# Designing a minibinder against a CsoR family regulator

The target is a CsoR family transcriptional regulator from Bacillota.

Target sequence: MNSEKQVHSHVHDQEQAHSHVHTHEQTQAVLNRMSRAIGHMEAVKRMVEDNRDCSEVLIQIAAVRSAINNIGKLILEDHISHCIVDAVEHGDSQALEDLKNAIEQFVK

Starting binder: SAEEEEAALLAEYRRILKRFFPAIDDLIAAIRKGESKAVQRRAASAALSVNSDLGRIWSKQFDFYGRQLDKILDRL

Predicted complex (target, then binder):
């Protein structure tokens, strides 16, 4: 009934827990920035509900966009870094080819 | 002008990629040749050294296109 799957899951959880400590720290920093951006957007929503001036609201929208931009920058940098490090650790040259292709398409 | 700024951003992006893509290709080759992990990590380090520039230019382009949208919205 409880198979090797459960045993392997517990072992993988311990390794993932150690990896999660480092990844969780990075993820938590991104999530904290996301939470602040969400809270800011909720405040902007209240401004619209209160019929605040359109130009004032658009200024706040631009600030939220800037916060989202910074979140995206962190996620992109973290993803590229992990792809490179993981390729060395696991010999995954195809993942690096895929990374190049994705970046190339994005620049176009 | 917006056209001049867009062209400058694309030119900067291409200059960064001229450093990044060869470093990635060196790493791919090192992995496929079975070079030592020390050699592979050196090539990886070269690619990683460009990473903050990639984040920066991505962010500048995101901001540029957002500002163009802002100009359209201000006319409404």
């Amino acid at each position: 009934m409880n198979s090797e799957k459960q045993v392997h899951s517990h072992v993988h959880d311990q390794e993932q827990a150690h990896s999660h400590v480092h990844t969780h720290e990075q993820t938590q920093a991104v999530l904290n920035r996301m939470s602040r951006a969400i809270g800011h957007m909720e405040a902007v929503k209240r401004m619209v509900e209160d019929n605040r001036d359109c130009s004032e609201v658009l200024i706040q929208i631009a600030a939220v966009r800037s916060a989202i931009n910074n979140i995206g920058k962190l996620i992109l940098e973290d993803h590229i870094s992990h792809c490179i490090v993981d390729a060395v650790e696991h010999g995954d040259s195809q993942a690096l080819e895929d990374l190049k292709n994705a970046i190339e398409q994005f620049v176009k | 002008s917006a056209e001049e700024e867009e062209a400058a951003l694309l030119a900067e992006y291409r200059r960064i990629l001229k450093r990044f893509f060869p470093a990635i290709d060196d790493l791919i080759a090192a992995i496929r040749k079975g070079e030592s992990k020390a050699v592979q990590r050196r090539a990886a380090s070269a690619a990683l050294s460009v990473n903050s520039d990639l984040g920066r230019i991505w962010s500048k382009q995101f901001d540029f296109y957002g500002r163009q949208l802002d100009k359209i919205l201000d006319r409404l």

All structures and outcomes here are computed predictions, not measurements.

## Helix 1 and the target's C-terminal region

Problem: Binder Y13 rests against target V107. What does Y13->F do?

Solution: The design performs about like the start in silico, so the start remains the running best. The pose shifts, but F13 still meets V107, suggesting that the hydroxyl matters little.

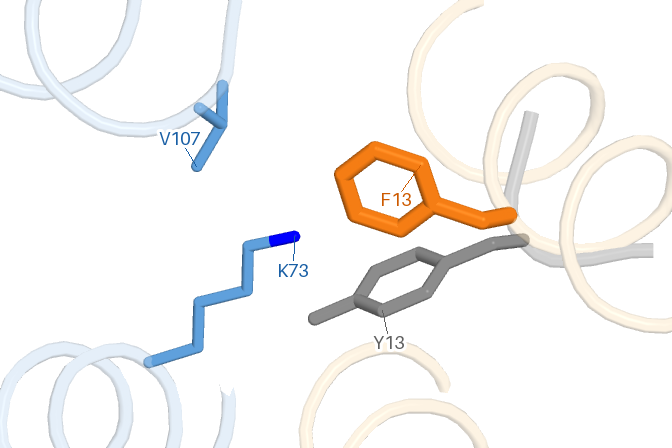
Y13->F near target K73 and V107, with the old binder overlaid on the new pose (old side chain gray, new orange, target residues blue). Here and below, any dashes link polar atoms that lie close in one sampled model; the text goes by what most predictions agree on, which may be fewer bonds.

Problem: Binder F21 lies against target K100, I103 and E104, while R32 hydrogen-bonds to target S93 and forms a salt bridge with E97. How does F21->I/R32->N fare?

Solution: It underperforms the start in silico. I21 no longer reaches I103, and N32 keeps the hydrogen bond but loses the salt bridge. Either loss could be responsible.

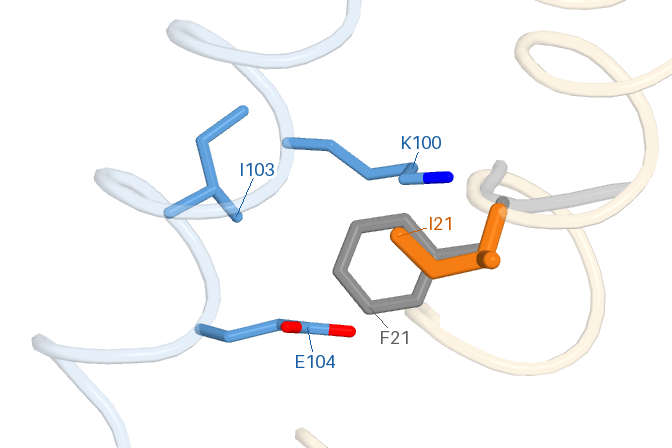
F21->I beside target K100, I103 and E104.

Problem: Binder I28 sits against target L96 and E97. What follows from I28->N?

Solution: A much weaker binder is expected. N28 touches target S93 and L96 and hydrogen-bonds to E97, but binder L17 and F20 lose hydrophobic contacts. A small amide is probably a poor partner for L96.

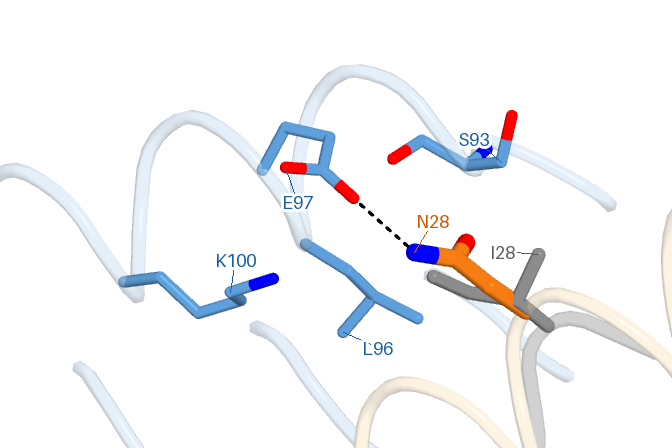
I28->N among target S93, L96, E97 and K100.

Problem: What about Y13->V/I28->K, which replaces the ring on target V107 and the isoleucine on target L96 and E97?

Solution: This design underperforms the start in silico. V13 has no stable contact. K28 forms a salt bridge with E97 but lies near the like charge of target K100. Lost packing and repulsion may both contribute.

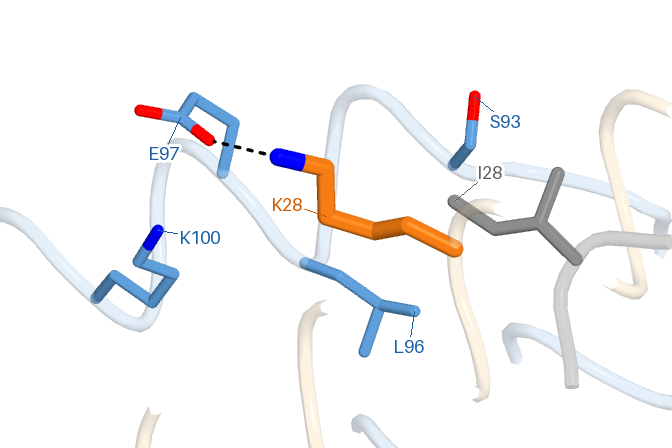
I28->K among target S93, L96, E97 and K100.

Problem: Binder Y13 touches target V107, and D25 forms a salt bridge with target K100. How does Y13->I/D25->Y compare with the start?

Solution: It is expected to bind more weakly, so the start stays. In a shifted pose, I13 finds no steady partner, while Y25 touches and hydrogen-bonds to K100 without pairing its charge. The cost could lie at either position.

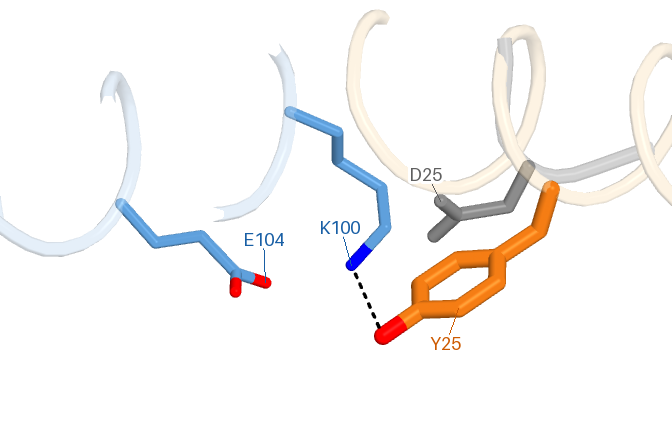
D25->Y near target K100 and E104, with the old binder overlaid on the new pose.

## Both helices and the target's central stretch

Problem: Binder L17 lies against target I103 and V107, and S59 hydrogen-bonds to target N69. What does L17->M/S59->R do?

Solution: It outperforms the start in silico and becomes the running best. The pose shifts: R59 forms a salt bridge with target E77, binder N51 hydrogen-bonds to target S81, and M17 only grazes its neighbors. The charge pair is a plausible reason, though neither change is tested alone.

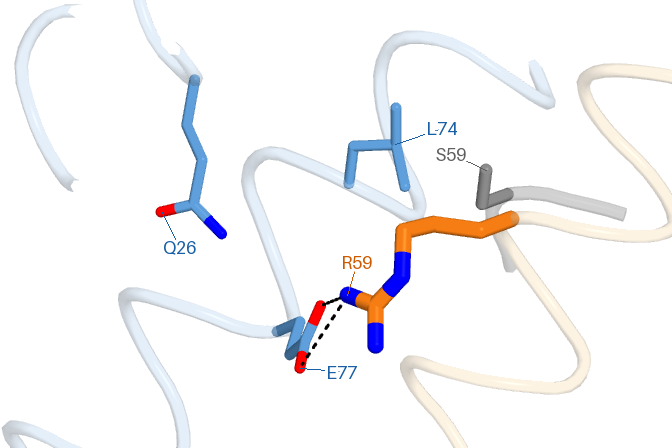
S59->R near target Q26, L74 and E77, with the old binder overlaid on the new pose.

Problem: Binder I72 only brushes target Q60 and A63. What happens with I72->A?

Solution: A stronger binder is expected, and the change is carried forward. The A72 backbone hydrogen-bonds to Q60, and binder L69 reaches target V64. The smaller side chain may let helix 2 settle closer.

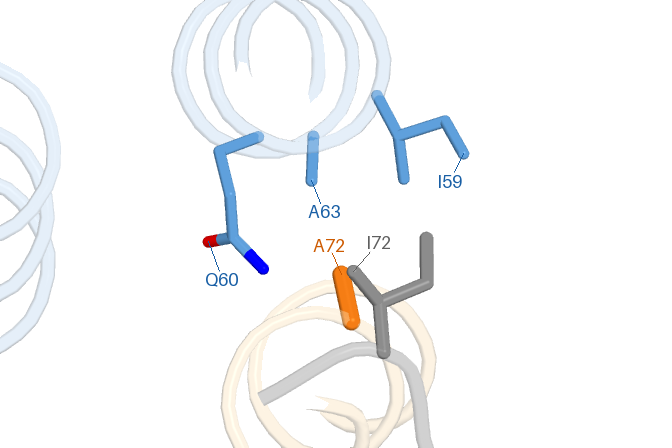
I72->A beside target I59, Q60 and A63.

Problem: In the current pose, binder Y13 hardly reaches target V107. How does Y13->E fare?

Solution: The design outperforms the running best in silico and replaces it. E13 forms a salt bridge with target K73, and binder M17 settles onto target I103 and V107. A charge pair seems more useful here than a loosely placed ring.

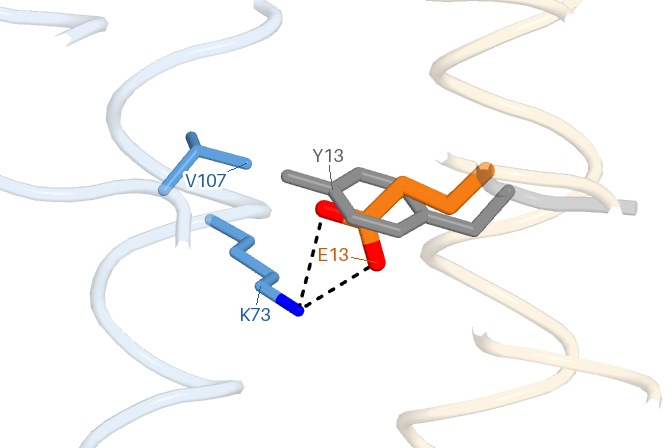
Y13->E near target K73 and V107.

Problem: Binder A44 skims target I84 and V88, while W58 lies across target K73, L76, E77 and V107. What comes of A44->G/W58->Y?

Solution: Predicted binding is about the same, and neither change is kept. G44 remains marginal. Y58 meets target K73, L74 and E77, with a backbone hydrogen bond to N70, though binder R59 loses its salt bridge. Another aromatic ring can apparently serve here.

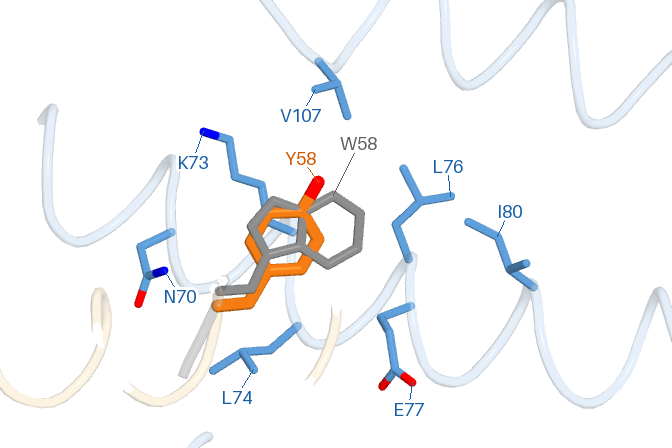
W58->Y among target N70, K73, L74, L76, E77, I80 and V107.

Problem: Binder E13 pairs with target K73. What is the effect of E13->F?

Solution: In silico it underperforms the running best. F13 touches target V107, but the salt bridge goes, as does binder M17's packing against target I103 and V107. This supports a preference for glutamate in this pose.

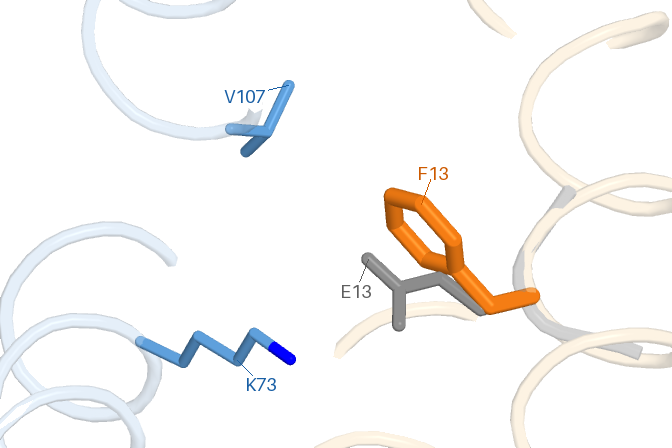
E13->F near target K73 and V107.

Problem: Binder G55 grazes target E77, the salt-bridge partner of binder R59. How does G55->S/R59->K compare?

Solution: The design roughly matches the running best in silico and is not adopted. S55 touches and hydrogen-bonds to E77, while K59 makes only faint contact and binder N51 loses its hydrogen bonds. The gains and losses may cancel.

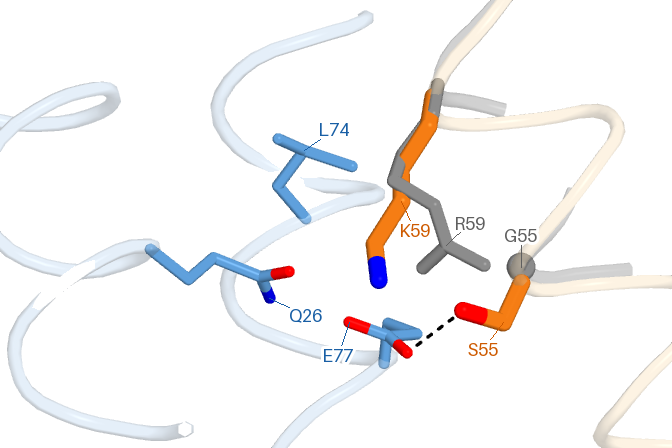
G55->S/R59->K near target Q26, L74 and E77.

Problem: The ring of binder W58 covers target K73, L76, E77 and V107. What does W58->D do?

Solution: It underperforms by a wide margin in silico. D58 forms a salt bridge with target R33 and a hydrogen bond to N70, but sits near the negative E77. Repulsion and the missing ring probably outweigh the new polar contacts.

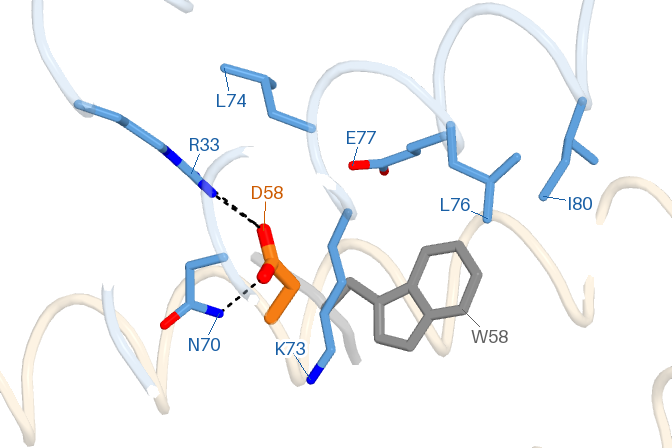
W58->D among target R33, N70, K73, L74, L76, E77 and I80.

## The loop around target G91

Problem: Binder I31 nestles against target A87, G91 and S93. What happens with I31->M?

Solution: Similar binding is expected, so I31 stays. M31 keeps those partners and adds target V88 and D92. The contacts do not explain why the wider reach brings no gain.

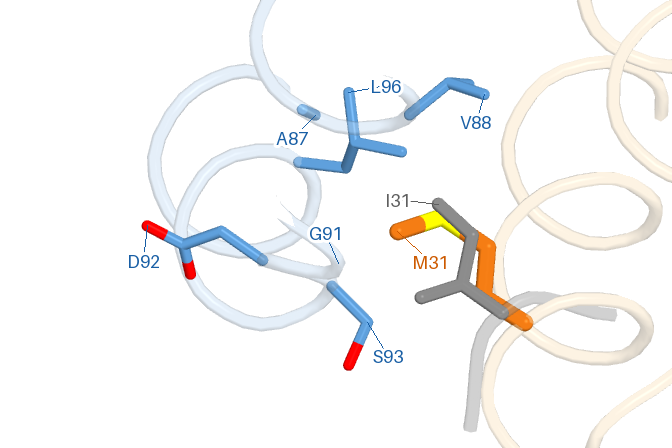
I31->M beside target A87, V88, G91, D92, S93 and L96.

## Binder position 62 and the middle of helix 1

Problem: Binder F21 meets target K100, I103 and E104. Binder F62 lies against target A29, R33, N70 and L74, with backbone hydrogen bonds to R33 and N70. How does F21->W/F62->Y fare?

Solution: It is expected to be a weaker binder than the running best. W21 keeps the same partners, whereas Y62 gains target I71 but loses A29, L74 and the backbone bonds. The hydroxyl may fit poorly, although W21's bulk could also matter.

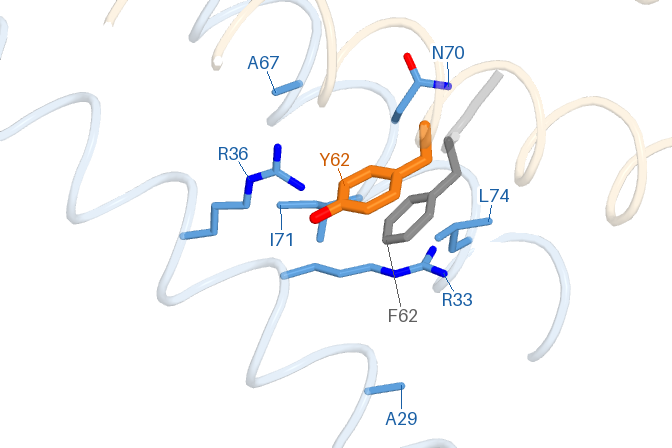
F62->Y among target A29, R33, R36, A67, N70, I71 and L74.

Problem: Binder L27 touches target L96, and F62 sits among target A29, R33, N70 and L74. What follows from L27->S/F62->Q?

Solution: The design greatly underperforms in silico. S27 scarcely reaches the target, Q62 keeps only its packing against R33 and L74, and binder A72 loses its bond to target Q60. Both changes remove hydrophobic surface, a likely cost.

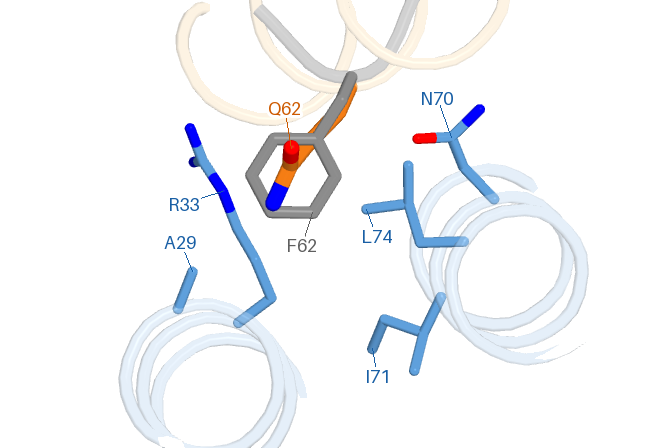
F62->Q among target A29, R33, N70, I71 and L74.

Problem: What does F62->Q do alone, at the same site among target A29, R33, N70 and L74?

Solution: Weaker binding is expected, and the running best stands. Q62 touches R33 and N70 but loses A29, L74 and the backbone bonds, suggesting that the ring fills this site better. The drop is smaller than with L27->S included, so L27 probably contributes too.

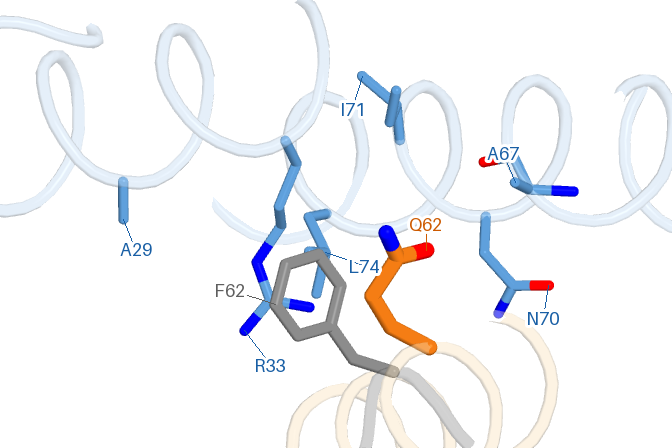
F62->Q among target A29, R33, A67, N70, I71 and L74.

## The whole interface

The best design overall carries Y13->E/L17->M/S59->R/I72->A. It far outperforms the start in silico, and its interface is predicted with confidence.

Best sequence: SAEEEEAALLAEERRIMKRFFPAIDDLIAAIRKGESKAVQRRAASAALSVNSDLGRIWRKQFDFYGRQLDKALDRL

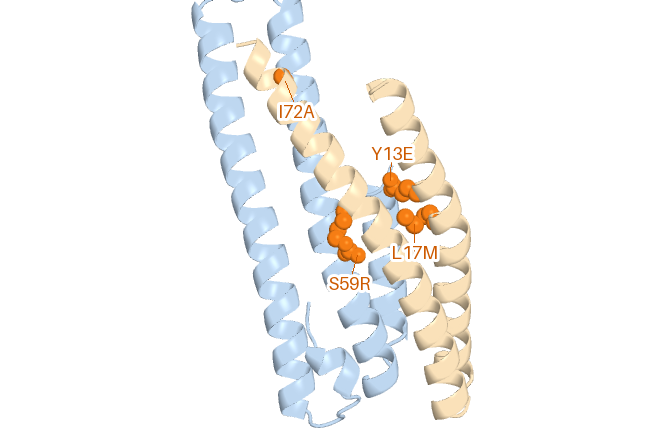
The whole complex, with the target pale blue, the binder pale orange and the side chains that differ from the start as orange spheres.

On binder helix 1, the predictions favor hydrophobic side chains against target L96, most clearly I28 and probably L27. In the final pose they also favor glutamate at 13, facing target K73. Binder F21 on target I103 seems worth keeping, as do the salt bridges from D25 and R32 to target K100 and E97, though each was altered only alongside another change.

On helix 2, they favor an aromatic ring at 58, phenylalanine at 62 and a small residue at 72. Target E77 appears to want a positive or hydrogen-bonding partner, such as binder R59.

The predictions argue against asparagine at binder position 28, aspartate at 58 and glutamine at 62. At 28 and 58, new polar contacts do not appear to repay the loss of a well-placed hydrophobic side chain.